# Reshaping a nanobody interface with the acetolactate synthase small subunit

The target is the acetolactate synthase small subunit from Methanopyri.

Target sequence: MLVKGGCELSKRRVLSVLVKDRPGVMQRVSGLFRRRGFNIDSIAEGPSEREGLARMTLTVKGNEQTIEQVVKQLNKLVDVIKVSELDPERTVERQLALVKIRTKDRARAAELARAAGAEVVDVGRETITVEIVGEPQDVESLLELMKDIGNIVEIARTGIVAMERET

Starting nanobody, numbered sequentially rather than by an antibody scheme: EVQLVESGGGLVQPGGSLRLSCTASGMISRIYVMGWYRQAPGNQRELAATILGDTFTNYADSVKGRFTISRDKNTVYLQMNSLKPEDTAVYYCHLIAKTRRKGLGLYWGQGTQVTVSS

A model of the two together, with the target as the first chain:
Amino acid sequence: MLVKGGCELSKRRVLSVLVKDRPGVMQRVSGLFRRRGFNIDSIAEGPSEREGLARMTLTVKGNEQTIEQVVKQLNKLVDVIKVSELDPERTVERQLALVKIRTKDRARAAELARAAGAEVVDVGRETITVEIVGEPQDVESLLELMKDIGNIVEIARTGIVAMERET
Amino acid sequence: EVQLVESGGGLVQPGGSLRLSCTASGMISRIYVMGWYRQAPGNQRELAATILGDTFTNYADSVKGRFTISRDKNTVYLQMNSLKPEDTAVYYCHLIAKTRRKGLGLYWGQGTQVTVSS
Repeated sequence: MLVKGGCELSKRRVLSVLVKDRPGVMQRVSGLFRRRGFNIDSIAEGPSEREGLARMTLTVKGNEQTIEQVVKQLNKLVDVIKVSELDPERTVERQLALVKIRTKDRARAAELARAAGAEVVDVGRETITVEIVGEPQDVESLLELMKDIGNIVEIARTGIVAMERET
Repeated sequence: EVQLVESGGGLVQPGGSLRLSCTASGMISRIYVMGWYRQAPGNQRELAATILGDTFTNYADSVKGRFTISRDKNTVYLQMNSLKPEDTAVYYCHLIAKTRRKGLGLYWGQGTQVTVSS
């Protein structure tokens, strides 16, 4: 890439990709990204509003030319029905995390977690498990708080899902 | 030692506005959550509004669209518009913060009375 003046550091873009709900589609999309060296920060996939179709939400980093190539290459895959590049200023983004925390004072840990906006979903012998839902940056901030509440045993988190707002 | 200094309460007519503020001080290494809980006579203390970091807000359903929480460094503000008699309560500043000496803690202010009455 030779253009410097208008080219910022890596930009973040969210893509909504409607695909056929068939075995191997995820592997083909992943393979494309690996072969081309595209940088995926997050991928989420599940059934879509249309029967037989799934929706993948991809968060990609790169300059504008890289992002254009990602969209172009995705559109060439036979299983890809539609690729939409979401407007970063009009997009709702969400992520969910489940966090298991070991603590000697479960009641205190639960109090702190709830006060911060997390939901306690399980209480074990020496642990609590909390659910965090929010924008990706807010999930990161809550995870940092959880590390101060107790010792992290396990984190399970989704990829980012996203949708453009109407307004 | 963490100190919370609250201000802005008082008596206001229905439909009026008040702005609460709360400034946190002490040996604080990081503030995670600031906000406001409220307690009306005979009721349990309930969430009114909280903010994580600078942007992640959480509001009680009863105040959505009328209250706005914001934060500037160690100070949290609650703009209360279109006040109703049912908003009458003691409002407590709420803080989750890490200090150098004691680590993570949850802190409450002394409370500020808000009275909405004709």

All structures and binding effects described here are computed predictions, not experimental measurements.

## CDR3 and the target helices

The first candidate carries Lys98Met and Leu104Tyr, and its predicted binding is weaker than that of the starting nanobody, which remains the parent sequence. In the parent's CDR3, Lys98 forms a salt bridge with target Asp148, while Leu104 lies against target Leu112, Leu145, Asp148 and Ile149. Methionine removes the charge, and tyrosine may be too bulky for that largely hydrophobic patch. Both explanations are inferences, since the candidate has no reliable bound structure.

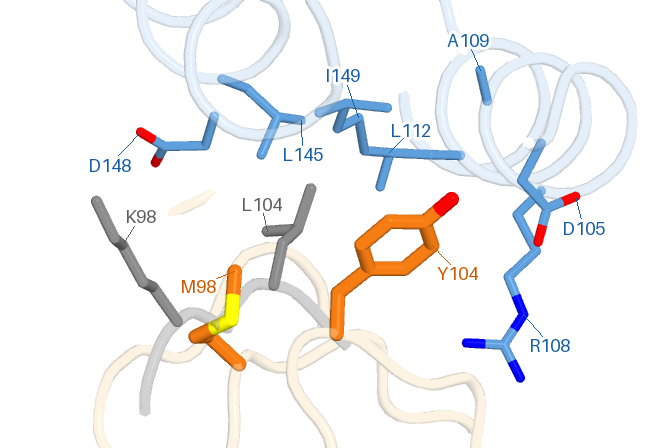
Leu104Tyr and Lys98Met, with old side chains in gray, new ones in orange, and target residues including Leu112, Leu145 and Asp148 in blue. Dashes in these pictures mark polar contacts in a single prediction; the text goes by what most predictions agree on, which may be fewer bonds.

Combining Thr55Ile in CDR2 with Leu104Met and Leu106Ser in CDR3 also weakens predicted binding. The parent's Thr55 only grazes target Asp138, whereas its Leu106 rests on target Glu111 and Leu112. Replacing both leucines may loosen the hydrophobic packing, although the new contacts cannot be established.

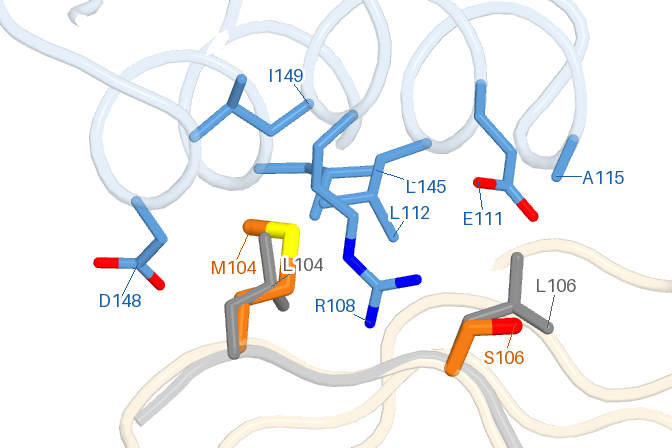
Leu104Met and Leu106Ser, overlaid on the parent's pose near target Glu111, Leu112 and Leu145.

With Phe56Tyr, Ile96Phe and Leu106Glu, predicted binding is again weaker. In the parent sequence, Phe56 meets target Asp138 and Leu142, and Ile96 covers target Ala115 and Ala116. The candidate's position on the target is uncertain, but a ring at 96 could crowd the alanines, and glutamate at 106 could repel target Glu111.

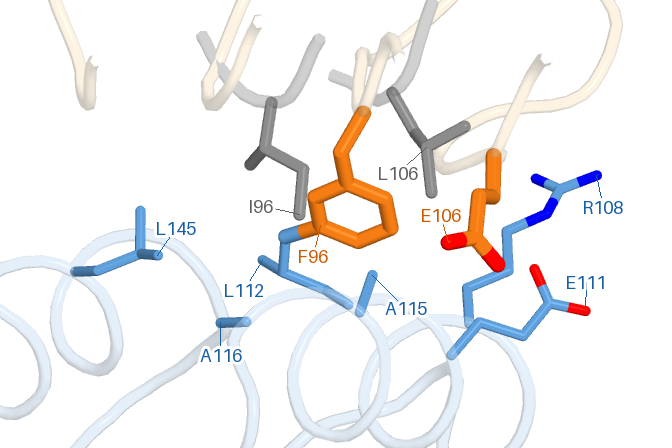
Ile96Phe and Leu106Glu beside target Glu111, Leu112, Ala115 and Ala116.

## Contacts across CDR1, CDR2 and CDR3

Tyr32Met, Val33Phe and Leu104Ser together give weaker predicted binding. In the parent's CDR1, Tyr32 lies along target Glu144 and Leu145 and hydrogen-bonds to Asp148, while Val33 touches target Ala116. No dependable pose emerges, so the missing tyrosine hydroxyl, the added bulk at 33 and the loss of nonpolar surface at 104 are all possible causes.

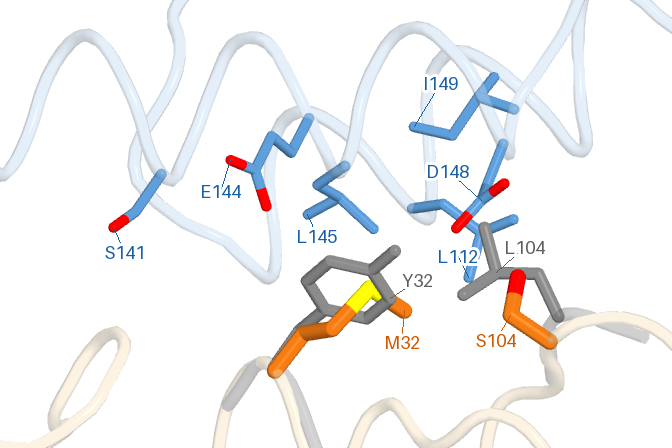
Leu104Ser and Tyr32Met, superimposed on the parent's pose near target Glu144, Leu145 and Asp148.

The next candidate has Arg30Lys, Leu52Ser and Leu106Asn, and predicted binding is about the same. Lysine preserves the salt bridge from position 30 to target Glu144. Ser52 trades leucine's packing against target Ser141 and Leu142 for a hydrogen bond to the backbone of target Ala116. Asn106 only brushes target Leu112, and binder Ile96 loses contact with target Ala115. The new bond may offset the lost packing, but the substitutions are not kept.

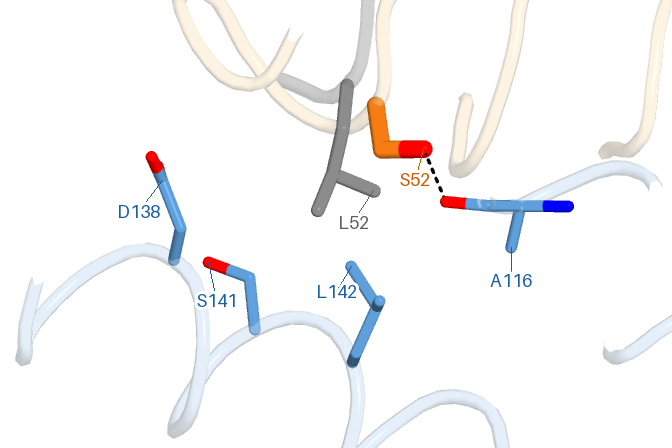
Leu52Ser among target Ala116, Asp138, Ser141 and Leu142.

Pairing Tyr32Ser with Leu52Ile makes predicted binding weaker. Serine is probably too short to reproduce tyrosine's contacts with target Leu145 and Asp148, and isoleucine, which branches close to the backbone, may fit poorly beside target Leu142. The modelled complex is too uncertain to confirm either idea.

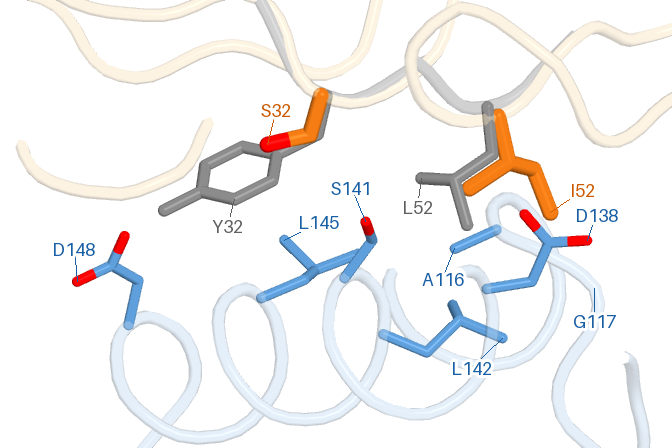
Leu52Ile and Tyr32Ser, placed on the parent's pose near target Ser141, Leu142, Leu145 and Asp148.

For Tyr32His, Ile96Arg and Leu104Ile, the prediction is weaker binding, with no well-defined pose. Arginine would bring a long, charged side chain to the spot where Ile96 covers target Ala115 and Ala116, which offer no countercharge. The other substitutions may also disturb packing around target Leu145.

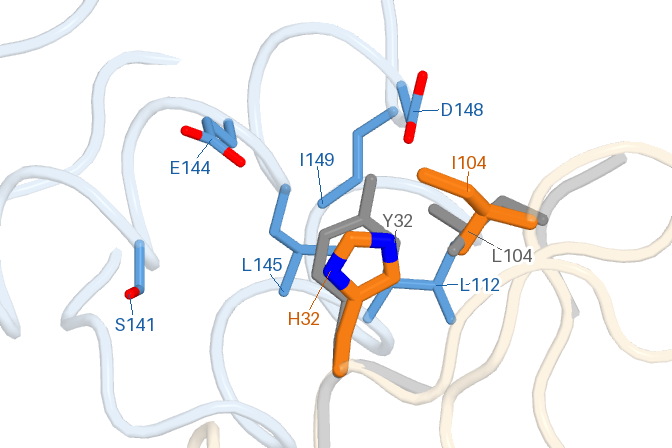
Leu104Ile and Tyr32His, overlaid on the parent's pose beside target Leu112, Glu144, Leu145 and Asp148.

A candidate with Tyr32Phe, Leu104Trp and Leu106Phe is likewise predicted to bind more weakly. Phenylalanine at 32 cannot hydrogen-bond to target Asp148, and large, rigid rings replace the leucines that meet target Leu112. The new contacts are unresolved, but extra hydrophobic bulk does not appear sufficient to improve the fit.

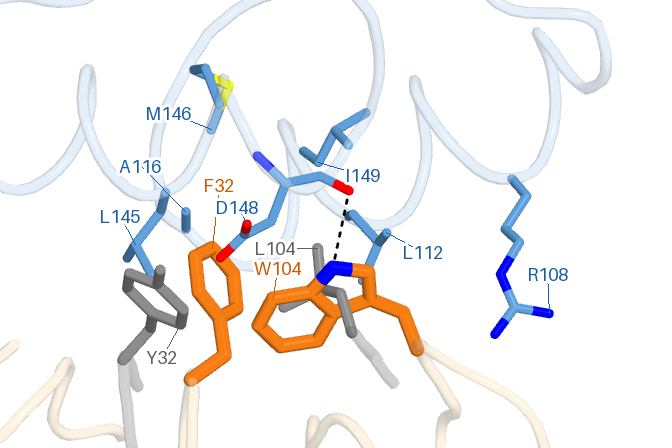
Leu104Trp and Tyr32Phe with target Leu112, Leu145, Asp148 and Ile149.

## CDR2 and the surface around target Gly117 and Leu142

Leu52Tyr with Phe56Ile yields weaker predicted binding. Both original side chains lean on target Leu142. Moving the aromatic ring from 56 to 52 may spoil their shared fit, though the candidate cannot be placed reliably.

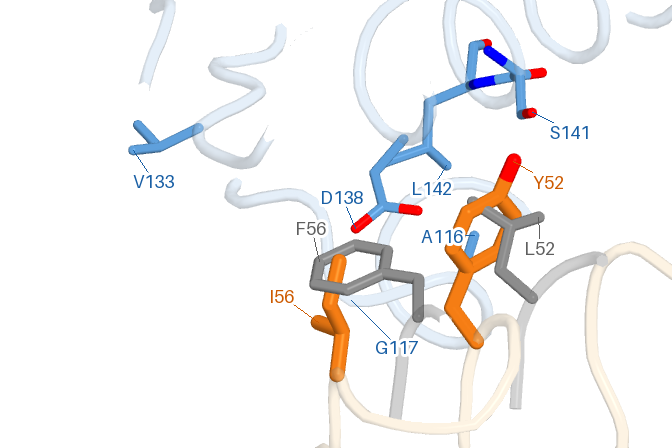
Leu52Tyr and Phe56Ile near target Asp138, Ser141 and Leu142.

Leu52Ala with Asn58Lys yields far stronger predicted binding, and this candidate becomes the parent sequence. Ala52 gives up leucine's packing and only skims target Leu142. Lys58 reaches Gly117 in a target loop, whereas asparagine had no consistent partner. Elsewhere, binder Tyr37 gains contact with target Ala115, Phe56 with target Gly134, and Ile96 with target Leu145, while Leu104 loses target Leu112. A smaller residue at 52 may let the nanobody settle differently, but its effect cannot be separated from that of the lysine.

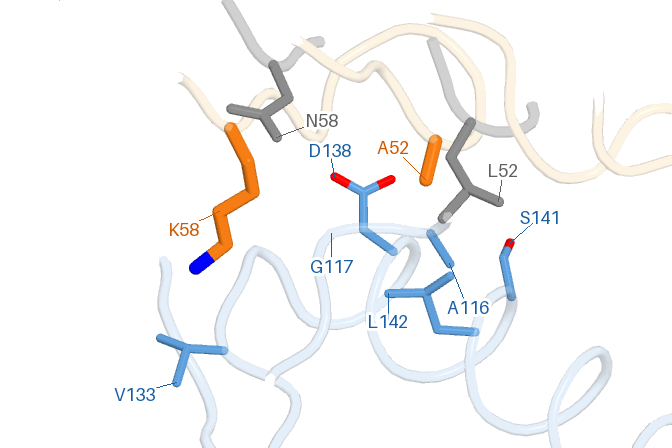
Leu52Ala and Asn58Lys with target Ala116, Gly117, Ser141 and Leu142.

Adding Asp54Gly in CDR2 and Lys102Ser in CDR3 leaves predicted binding essentially unchanged. Neither position engages the target steadily before or after substitution, which fits the outcome. Binder Tyr37 and Ile96 lose their contacts with target Ala115 and Leu145, respectively, at no evident cost. The parent sequence stays as it is.

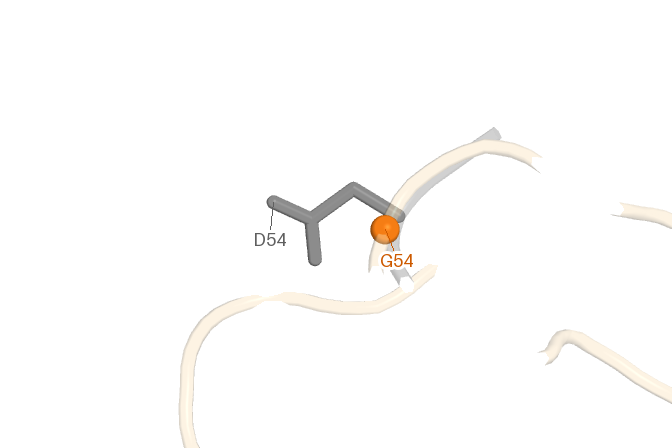
Asp54Gly, with no target residue near enough to be drawn.

## CDR1 and CDR2 side by side

When Val33Ile accompanies Phe56Leu, predicted binding is far weaker. Isoleucine adds bulk where Val33 already meets target Ala116, and leucine removes the ring that spans target Gly134, Asp138 and Leu142. Without a trustworthy pose, either crowding or lost packing could be responsible.

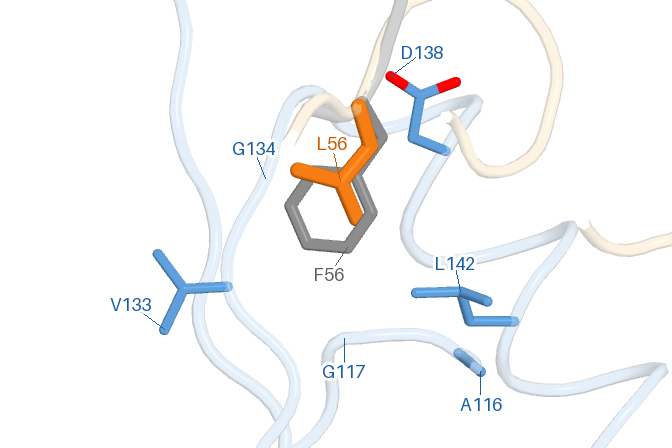
Phe56Leu near target Gly134, Asp138 and Leu142.

Tyr32Phe and Phe56Tyr together make little difference to predicted binding and are not carried forward. Phe32 still touches target Leu145 but loses the contact with Glu144 and the hydrogen bond to Asp148. Tyr56 retains the ring's contacts and adds both packing and a hydrogen bond to the backbone at target Val133. Binder Ile96 also loses target Leu145. Gains in CDR2 may balance the losses elsewhere.

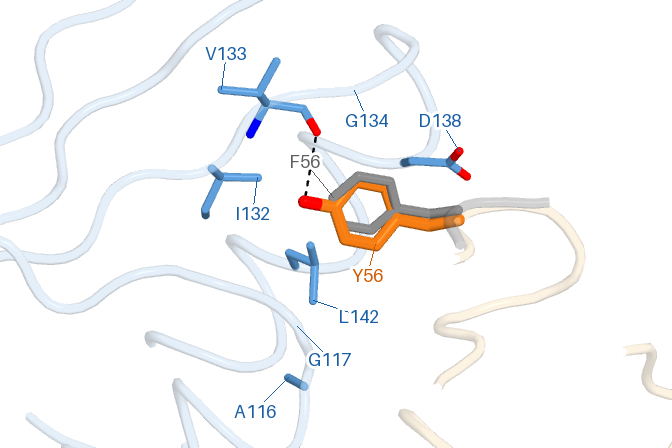
Phe56Tyr beside target Val133, Gly134, Asp138 and Leu142.

The candidate bearing Val33Ile and Thr50Asp has far weaker predicted binding and no settled pose. The parent's Thr50 sits at the edge of contact with target Ala115, Ala116 and Gly117, where aspartate could bury an unpaired charge. Val33Ile is common to both large losses from this parent, which suggests limited room at 33 without proving it.

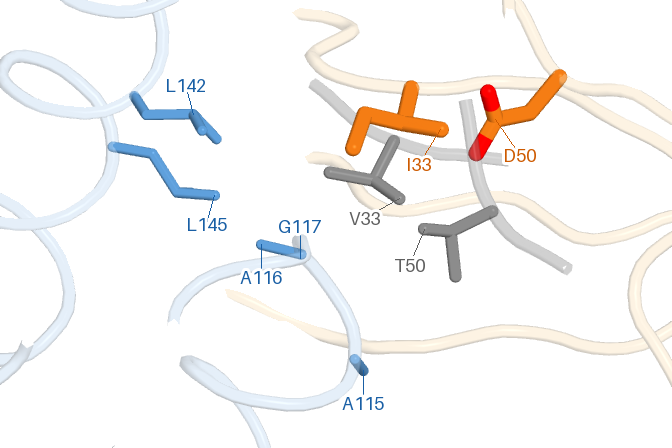
Val33Ile and Thr50Asp facing target Ala115, Ala116 and Gly117.

The candidate bearing Val33Ala and Asp54Gly has far stronger predicted binding and takes over as the parent sequence. Ala33 keeps the contact with target Ala116, and Gly54 comes just within reach of target Asp138. Binder Thr50 now presses against target Ala115 and hydrogen-bonds to its backbone. Phe56 exchanges target Gly134 for Gly117, and Leu106 loses target Leu112. Asp54Gly made little difference alongside Lys102Ser, so Val33Ala is the likelier driver, perhaps by allowing a closer approach. The two substitutions could also act together.

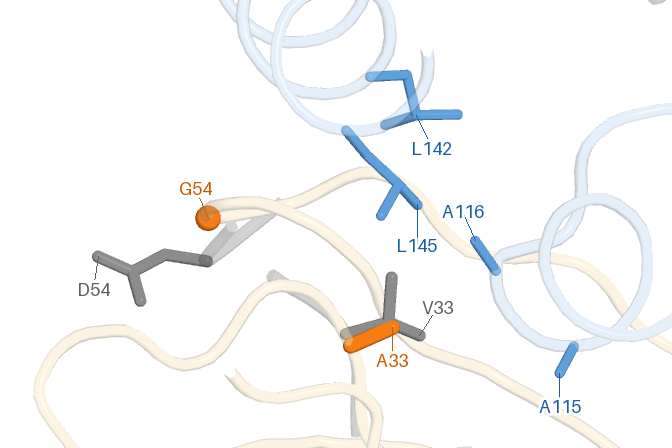
Val33Ala and Asp54Gly with target Ala115, Ala116, Leu142 and Leu145.

## Packing around target Ala116 and Asp138

Introducing Ala52Ile and Phe56Leu makes predicted binding far weaker. Ile52 touches target Ala116 as well as Leu142, which Ala52 now contacts in the parent. Leu56 keeps the packing and backbone hydrogen bond with target Asp138 but loses Gly117 and Leu142. Binder Lys58 gains a hydrogen bond to the backbone of target Gly117, while Thr50 loses its packing against target Ala115. These mixed changes do not readily explain so large a drop, though bulk at 52 may hold the surfaces apart.

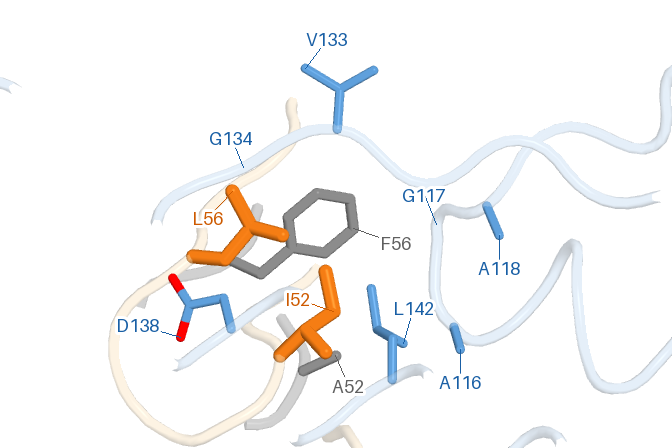
Phe56Leu and Ala52Ile among target Ala116, Gly117, Asp138 and Leu142.

With Phe56Leu, Ile96Val and Lys102Ser, predicted binding is stronger, and all three substitutions are kept. Leu56 loses target Leu142 but retains Gly117 and its interactions with Asp138. Val96 holds on to target Ala115 and Leu145 while releasing Leu112 and Ala116, and position 102 still has no steady partner. Binder Arg30 gains a hydrogen bond to target Ser141, Lys58 gains one to the backbone of target Gly117, and Leu104 regains target Leu112. Trimming position 96 may help its neighbours settle, although no candidate isolates that change. Since Leu56 is tolerated here, Ala52Ile is the likelier cause of the preceding loss.

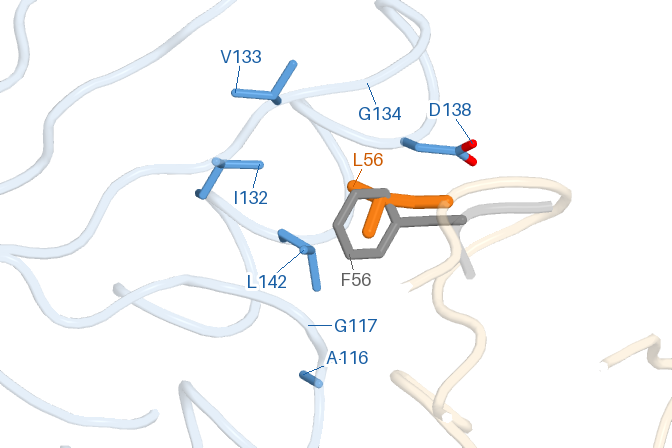
Phe56Leu with target Gly117, Val133, Asp138 and Leu142.

## The whole interface

This candidate is the best design overall, with far stronger predicted binding than the starting nanobody and a confidently modelled interface. It carries Val33Ala, Leu52Ala, Asp54Gly, Phe56Leu, Asn58Lys, Ile96Val and Lys102Ser.

Final sequence: EVQLVESGGGLVQPGGSLRLSCTASGMISRIYAMGWYRQAPGNQRELAATIAGGTLTKYADSVKGRFTISRDKNTVYLQMNSLKPEDTAVYYCHLVAKTRRSGLGLYWGQGTQVTVSS

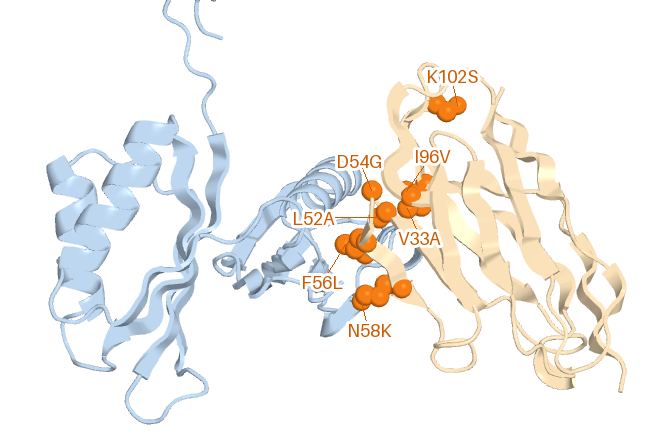
The final complex, with the target in pale blue, the nanobody in pale orange and the substituted side chains as orange spheres.

The predictions favor compact side chains opposite target Ala115, Ala116 and Leu142: alanine at binder positions 33 and 52, and valine at 96. The target's alanines protrude little, so a close approach probably helps the binder reach the backbone around them. Binder Thr50 and His94 hydrogen-bond to the backbone of target Ala115, with framework Tyr37 packed against the same residue, and the long Lys58 reaches the backbone of target Gly117. The binder's own backbone at 54 to 56 hydrogen-bonds to target Asp138, and position 56 accepts leucine or an aromatic ring, depending on the accompanying residues.

Along the target helix bearing Glu144 and Asp148, the favored binder has basic residues at 30 and 98 and an aromatic ring at 32. It also keeps Leu104 against target Leu112, Leu145 and Ile149, with Leu106 nearby on target Glu111 and Ala115. Every candidate that replaces Leu104 has weaker predicted binding.

Because substitutions always come in combination, advice on any single position remains an inference. With that limit, the predictions argue against enlarging positions 33 or 96, placing isoleucine or tyrosine at 52, replacing Leu104, or bringing a charge to the target's alanines from positions 50 or 96.